Student: Which surface does this antibody Fv cover on its target, a DUF3515 family protein from Rathayibacter?

The target sequence: MEAAPTASAVGCAEIVSRLPSDVVGLAERETDAQGTGAWGEPAQVLLRCGVPDPGPSAQCITERDVDWTIDDSDAAVVVATSDGRDPVVEVVLDAGLTGGREILAALAPAVSSVPATRRCS

The starting heavy and light chains: VH: QVQLQQSGPELVRPGVSVKISCKGSGYNIADHSVHWVKQSHAKSLEWIGVFVAIFGTTNYNQKFKGRATMTVDKSSSTAYMELARLTSEDSAIYYCARLPTTLSGEGSKDYWGQGTSVTVSS VL: DIVLTQSPASLAVSLGQRATISCRASESLTKYGSIWMNWFQQKPGQPPKLLISAASNLQSGVPARFIGSGSGTDFSLNIHPVEEDDTAMYFCQQSAGSAITFGGGTKLEIK

Predicted starting complex, target first:
């Protein structure tokens, strides 16, 4: 994995330190970049903290008080990006998975360590 | 065992719609993404779109957007693809498929329906 | 859309020899540390069947004589030794872009 531009932000250290060891039955695995997380063998969920804000999207969902913008424009993955929080968290989900809301719910406690400054509208 | 069973052949006139079904057995089709693929007599393969199971959303190839409509009925474990305003260029075999995707490069098994032949006669 | 240019369009190979099929992408197929390129085989009257995922990962039940290689934009499928059962169409396919696309196909015949 490659570290995101602001992966060294203090908020990313807080988020990464709180990442769960298991996400909906997918065990956490080692990564080789700062501000990242990965789950599954093979990896099916990837997280990067400190990505650029992608801007507003028509597709926004809320799970456990974390707002996510959803980019399903790629055929093989779905990208969920935290909205209204800085640093921004990107979660890449294998499109073959089920339970996307449950996965985002499992990650929400870590992402919530950084407060929201706006909500999906 | 996982199987995808498609509806039978269609012979239709230009300008009408066709709705093809794809029933999943051995699993509920709503629990995995479902792809639709067109194969013309020139052997070319074209991707129509995917029903993305993670969030229940659809992503269409721009060539088919506005003409193709993909839906999934969880209670019957059946996916549907409806193609509107048919022309002779739509005569083809249409497949539903469960295709593997993986971030680590490992693949799971692919599953394909048997194909549905659509013939648009003038 | 990402264009896949597959060559040759048709290939006749003697039994036991090597068949090489190439696939070139209009842009890199590497995203998120993975290669989003697959090879499919299709025999007459059948749907496509996945042979190789992520450019080089052999699917379960596929003989080891099928070898995928390549990265970035340039990929190949090698079949050695070629057997009678290998008579089929072969397609490369990418899922790195917003739309899945396929190569134009290669017909392999055993001469």
């Amino acid at each position: 994995m490659e570290a995101a531009p602001t992966a060294s932000a203090v908020g990313c250290a807080e988020i990464v330190s709180r990442l769960p060891s298991d996400v909906v039955g997918l065990a956490e695995r080692e990564t080789d970049a700062q501000g990242t997380g990965a789950w599954g063998e093979p990896a099916q969920v990837l997280l990067r903290c400190g990505v650029p804000d992608p801007g507003p999207s028509a597709q926004c969902i809320t799970e456990r008080d974390v707002d996510w913008t959803i980019d399903d424009s790629d055929a093989a993955v779905v990208v969920a990006t935290s909205d209204g929080r800085d640093p921004v968290v990107e979660v890449v989900l294998d499109a073959g998975l089920t339970g996307g809301r449950e996965i985002l719910a499992a990650l929400a406690p870590a992402v919530s360590s950084v407060p929201a400054t706006r909500r999906c509208s | 065992q996982v199987q995808l069973q498609q509806s039978g052949p269609e012979l239709v006139r230009p300008g009408v719609s066709v709705k093809i079904s794809c029933k999943g057995s051995g699993y509920n089709i709503a629990d995995h993404s479902v792809h639709w693929v067109k194969q013309s007599h020139a052997k070319s393969l074209e991707w129509i779109g995917v029903f993305v199971a993670i969030f229940g959303t659809t992503n269409y190839n721009q060539k088919f957007k506005g003409r193709a409509t993909m839906t999934v009925d969880k209670s019957s474990s059946t996916a549907y693809m409806e193609l509107a305003r048919l022309t002779s260029e739509d005569s083809a075999i249409y497949y539903c498929a469960r295709l593997p995707t993986t971030l680590s490069g490992e693949g799971s098994k692919d599953y394909w329906g048997q194909g549905t032949s659509v013939t648009v006669s003038s | 859309d990402i264009v896949l240019t597959q060559s040759p369009a048709s290939l006749a190979v003697s039994l036991g020899q090597r068949a090489t099929i190439s696939c070139r992408a209009s842009e890199s197929l590497t995203k998120y540390g993975s290669i989003w390129m697959n090879w499919f085989q299709q025999k007459p009257g059948q749907p496509p069947k996945l042979l190789i995922s992520a450019a080089s990962n052999l699917q379960s039940g596929v003989p080891a004589r099928f070898i995928g290689s390549g990265s970035g934009t340039d990929f190949s499928l090698n079949i050695h030794p070629v057997e009678e059962d290998d008579t089929a169409m072969y397609f490369c396919q990418q899922s790195a872009g917003s739309a899945i696309t396929f190569g134009g196909g290669t017909k392999l015949e055993i001469k």

Tutor: It covers several strands, their connecting loops and the start of a helix. Target I61, I70, V78, L93 and L104 form a hydrophobic patch, flanked by the acidic D72–A76 loop and the D94–G100 stretch. Numbering is sequential along each chain, and binder residues are always marked heavy or light. Nothing here is measured; all structures and effects on binding are model predictions.

Student: How would you describe the impact of heavy S33->G with light S95->R?

Tutor: Strongly negative, most likely. Heavy S33 in CDR-H1 hydrogen-bonds to the target's A95 backbone, and light S95 in CDR-L3 grazes A76. Glycine removes a hydroxyl and arginine adds bulk, but this design has no reliable placement, so neither can be singled out.

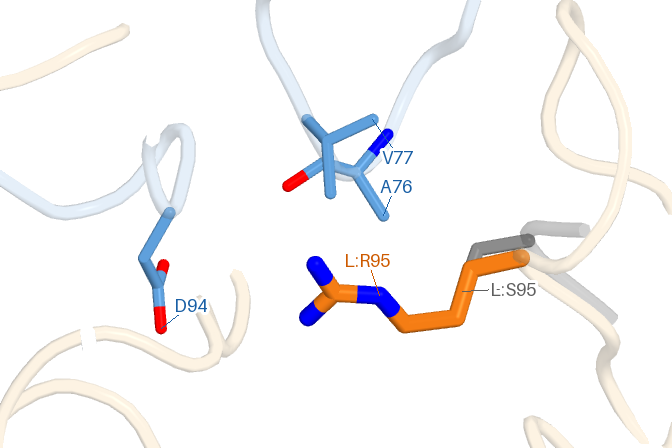
Light S95->R, laid onto the parent's pose near target A76, V77 and D94, with the old side chain gray, the new orange and target residues blue. Only one of the repeated predictions is pictured each time, with dashes for its possible hydrogen bonds; the description keeps to bonds found in a majority of the models.

Student: Should I order heavy F55->N with light G97->D? Is it better or worse than the parent?

Tutor: Far worse; predicted binding drops, and the pose becomes uncertain. Heavy F55 in CDR-H2 lies across the hydrophobic patch, which a small polar asparagine probably cannot cover. Light D97 also adds a negative charge where glycine sits beside target D74.

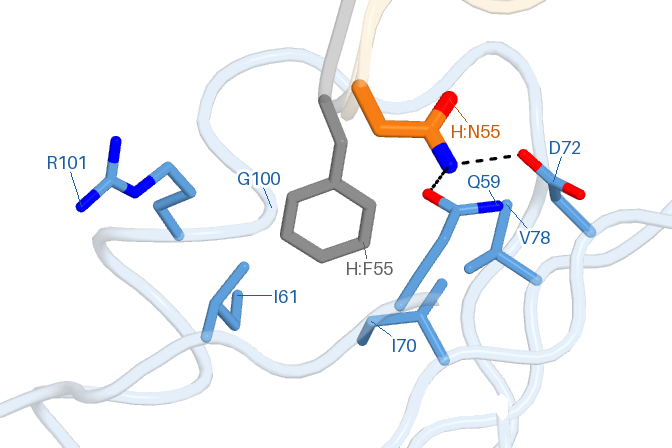
Heavy F55->N near target I61, I70, V78 and R101.

Student: Do heavy H32->W, heavy T57->K and heavy S104->W together enhance binding?

Tutor: No, they are predicted to reduce it. Heavy T57 hydrogen-bonds to target D72, heavy S104 rests on P42, and heavy H32 skims G96 and T98. Three larger side chains may crowd the interface, though no dependable pose shows how.

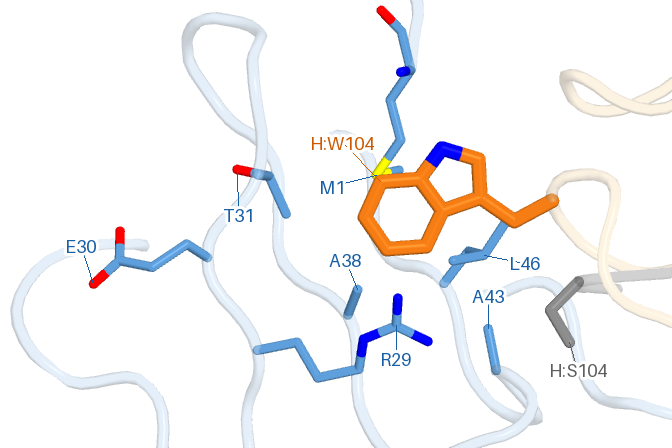
Heavy S104->W near target R29, A43 and L46.

Student: Is binding diminished with heavy F55->I, heavy T102->P and light Y32->F?

Tutor: Yes, greatly, the model predicts, and it finds no convincing pose. Isoleucine lacks the broad ring of heavy F55. Proline could disturb the backbone hydrogen bond from heavy T102 to target D94, and light Y32, against V92, loses its hydroxyl. Any of these could contribute.

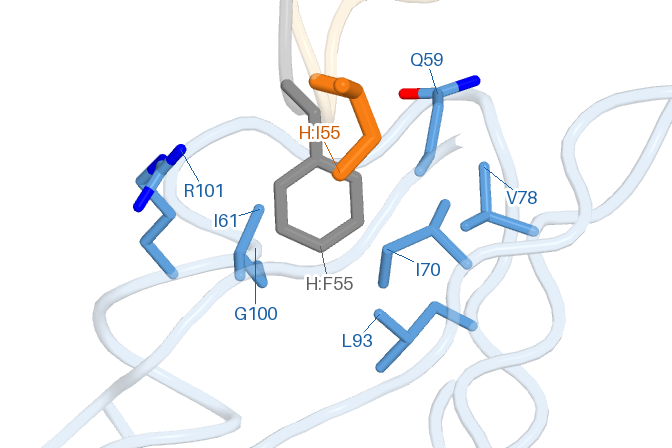
Heavy F55->I near target I61, V78 and L93.

Student: What is the impact of heavy H35->Y, heavy V52->M and light S98->D?

Tutor: Positive, most likely, so this design becomes the parent. Heavy V52 only brushes target V78, whereas the longer methionine reaches D72, perhaps filling a gap. Heavy Y35 stays marginal at A75, like the histidine. Light D98 brings a like charge near D74, so the gain may come despite that edit.

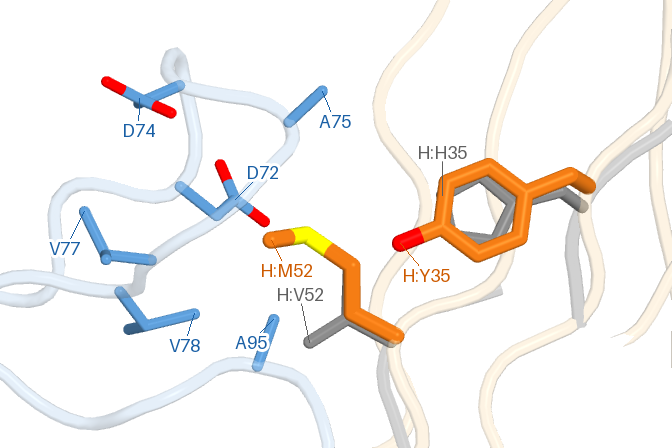
Heavy V52->M and heavy H35->Y near target D72, A75 and V78.

Student: Is heavy Y35->L with light S95->D better or worse than that parent?

Tutor: Much worse; expected binding drops, with no trustworthy pose. Heavy Y35 just meets target A75, and light S95 just meets D74 and A76. Another carboxylate near D74 might be repelled, but such faint contacts explain little.

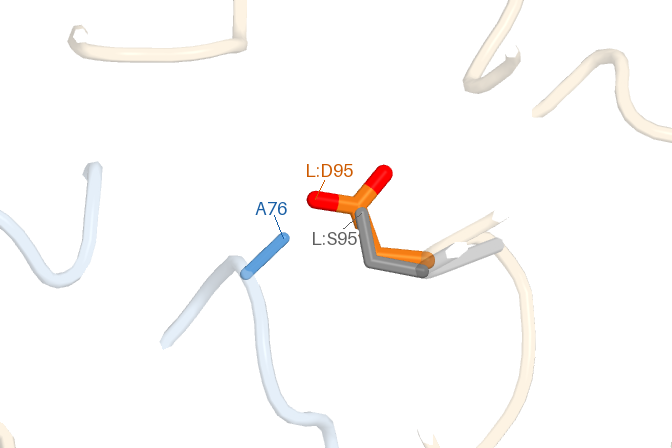
Light S95->D near target A76.

Student: Does heavy I54->S with light W36->L enhance binding?

Tutor: No, predicted binding is about unaltered, so the parent stays. Heavy S54 gives up packing against target V78, L93 and L97 but keeps a backbone hydrogen bond with G100. Light L36 loses most of tryptophan's contact with A76 and V77. New contacts, including a hydrogen bond from light Y32 to D74, may compensate.

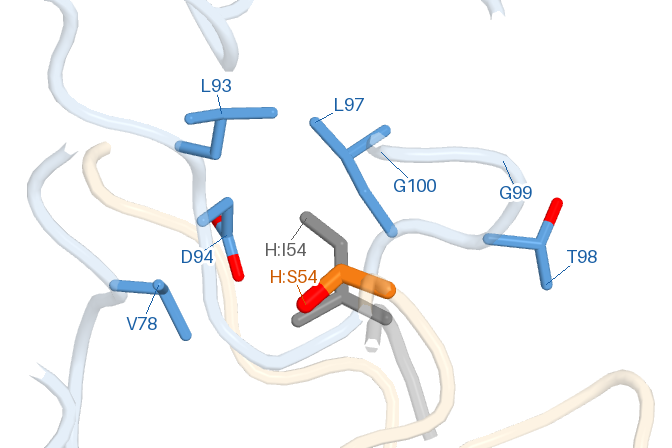
Heavy I54->S near target V78, L93, L97 and G100.

Student: Is binding diminished by heavy F55->R alone?

Tutor: Yes, sharply, by prediction, and the placement is unresolved. This design isolates the position. Arginine puts a positive charge where the ring meets hydrophobic side chains and target R101, so lost packing and repulsion are both plausible.

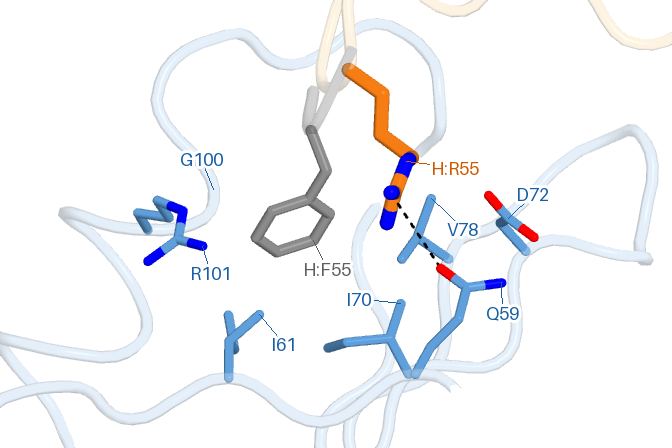
Heavy F55->R near target I61, I70, V78 and R101.

Student: How would you describe the impact of heavy D31->Y?

Tutor: Very negative, most likely. Heavy D31 in CDR-H1 has only a glancing contact with target T98, yet tyrosine leaves no credible pose. The contacts do not explain so large an effect.

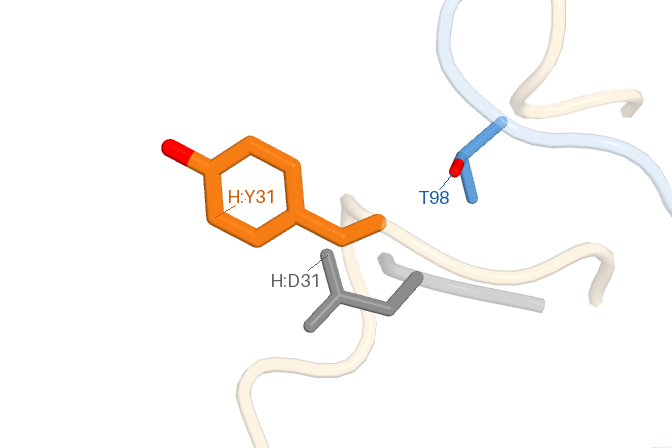
Heavy D31->Y beside target T98.

Student: Would heavy M52->S with heavy S104->Q be a better or worse design to order?

Tutor: Worse; modelled binding drops. Serine loses methionine's contact with target D72 and only skirts V78 and A95, while heavy Q104 trades P42 for A43. Reach at heavy position 52 may matter, though the edits are not separated.

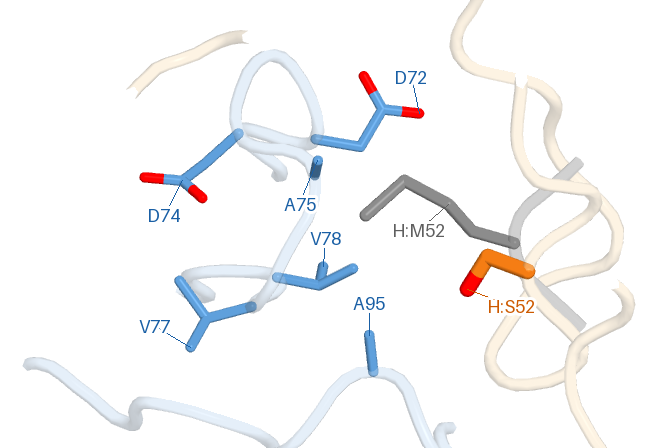
Heavy M52->S near target D72, V78 and A95.

Student: Do heavy F55->W, heavy T57->V and heavy T58->S enhance binding?

Tutor: No, the prediction is reduced binding. Tryptophan keeps much of the patch but loses target V78 and L93, suggesting a poorer fit. Valine cannot make threonine's hydrogen bond to D72, and heavy S58 loses a faint contact with that same residue.

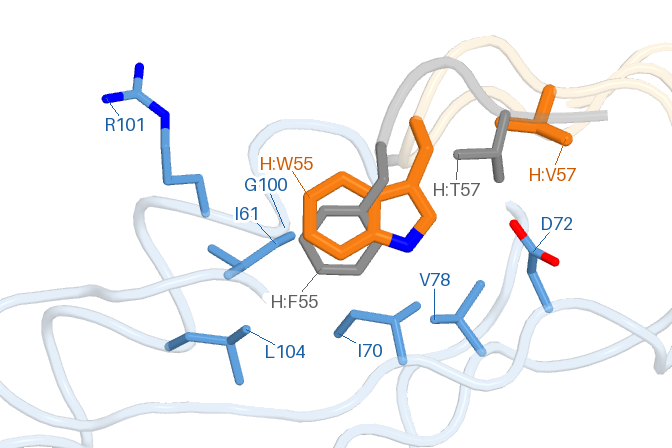
Heavy F55->W and heavy T57->V near target I61, D72 and V78.

Student: Is binding diminished with heavy T101->I and light S95->T?

Tutor: No, it is predicted to stay about level, and the parent is kept. Heavy T101 in CDR-H3 lies against target D94 and G96, while isoleucine only grazes D94. Light T95 keeps serine's slight contacts. Heavy L103 gains V77, possibly offsetting the loss.

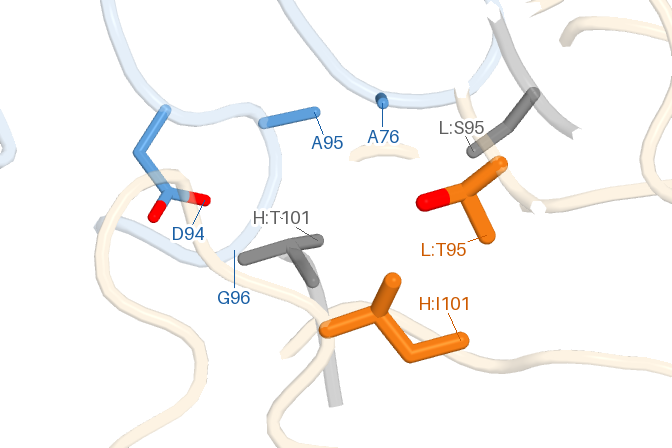
Heavy T101->I and light S95->T near target A76, D94 and G96.

Student: What impact does heavy M52->K have?

Tutor: Positive, most likely, and it is carried forward. Methionine simply rests against target D72. Lysine hydrogen-bonds to the backbone of D72 and D74 and lies along A75 and A95, while heavy A53 and heavy I54 gain backbone bonds to A95. A long chain with a positive tip seems to suit this acidic loop.

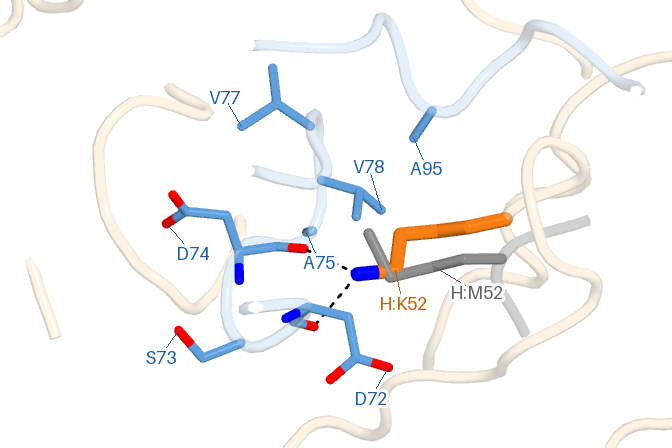
Heavy M52->K near target D72, D74, A75 and A95.

Student: Is heavy F55->N with heavy N59->D better or worse than the new parent?

Tutor: Far worse; computed binding drops. Heavy N55 abandons the packing on the patch, only brushing target D72 and V78. Heavy D59 loses asparagine's hydrogen bonds to the D72 and S73 backbone, as expected when a donor amide becomes a carboxylate.

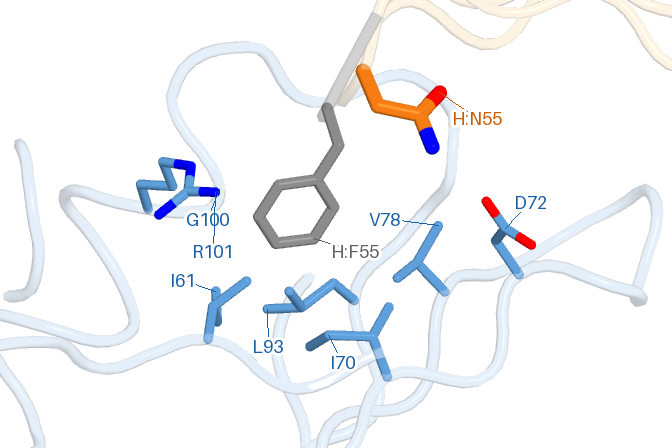
Heavy F55->N near target D72, V78 and L93.

Student: Do heavy S33->A, heavy I54->V and light D98->S enhance binding?

Tutor: Yes, they are predicted to, giving a new parent. Restoring light S98 removes the like charge near target D74, which may help. Heavy V54 still contacts V78, L93, A95 and L97. Heavy A33 gives up hydrogen bonds to the A95 and G96 backbone, so those appear dispensable. No edit earns the credit alone.

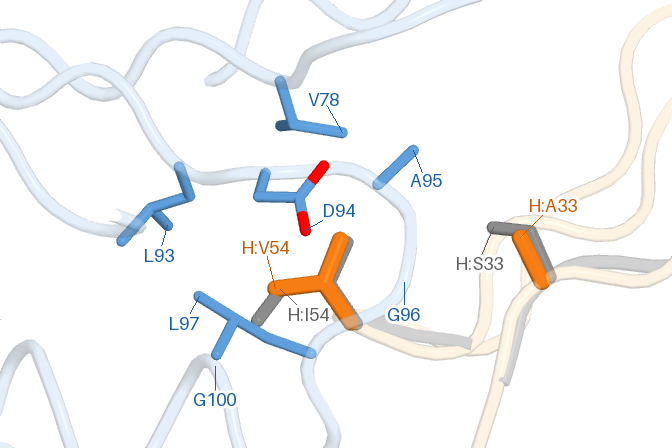
Heavy I54->V and heavy S33->A near target V78, L93, A95 and L97.

Student: Is binding diminished with heavy A53->S and heavy T102->N?

Tutor: No; the model expects it to be enhanced, and both edits are kept. Heavy S53 retains alanine's backbone bond with target A95, and its hydroxyl adds hydrogen bonds to the backbone of A95, G96 and L97. Heavy N102 loses threonine's contact with P42. The serine is the likelier contributor, though it is not isolated.

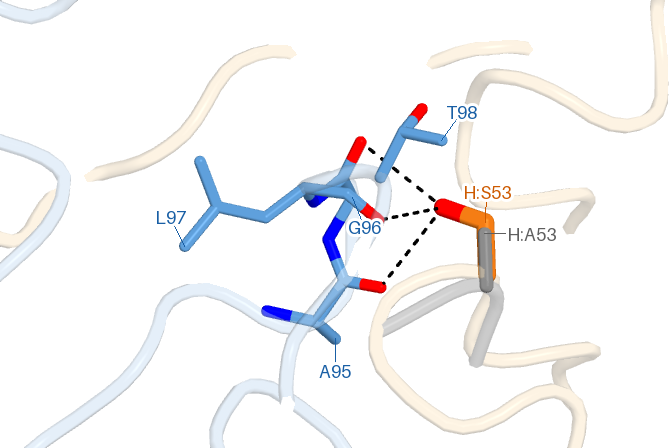
Heavy A53->S near target A95, G96 and L97.

Student: Which design is best overall?

Tutor: That last one, predicted to bind far better than the start, with a confidently modelled interface. It carries heavy S33->A, H35->Y, V52->K, A53->S, I54->V and T102->N, and its light chain matches the start.

Its sequence: VH: QVQLQQSGPELVRPGVSVKISCKGSGYNIADHAVYWVKQSHAKSLEWIGVFKSVFGTTNYNQKFKGRATMTVDKSSSTAYMELARLTSEDSAIYYCARLPTNLSGEGSKDYWGQGTSVTVSS VL: DIVLTQSPASLAVSLGQRATISCRASESLTKYGSIWMNWFQQKPGQPPKLLISAASNLQSGVPARFIGSGSGTDFSLNIHPVEEDDTAMYFCQQSAGSAITFGGGTKLEIK

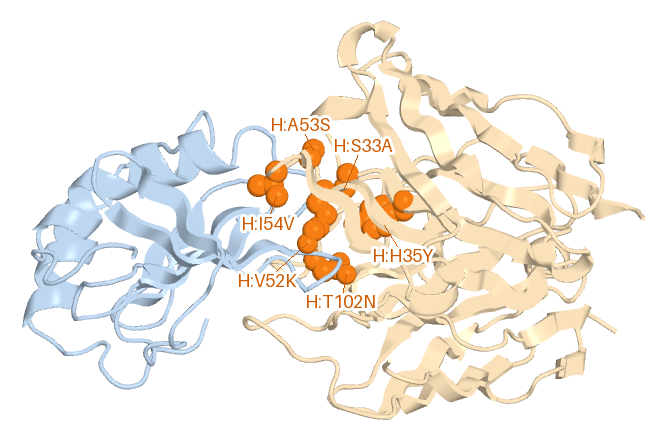
The final complex, with the target pale blue, the binder pale orange and side chains that differ from the start as orange spheres.

Student: So what does this target want from a binder?

Tutor: The predictions favor a CDR-H2 that meets each part of the surface with matching chemistry. Heavy F55 covers the patch at target V78, L93 and L104, and every design replacing it fares worse. A long, positive heavy K52 engages the acidic loop, ending in a salt bridge with D72, alongside hydrogen-bond donors at heavy T57 and heavy N59. A small hydroxyl at heavy S53 and a compact hydrophobe at heavy V54 fit the A95–G100 stretch.

Around that core, the best design keeps heavy L103 against target L46, with salt bridges from heavy E106 to R29 and light K31 to D74. The predictions argue against charge at heavy position 55, tyrosine at heavy position 31 and, less firmly, added acidic side chains facing D72 and D74.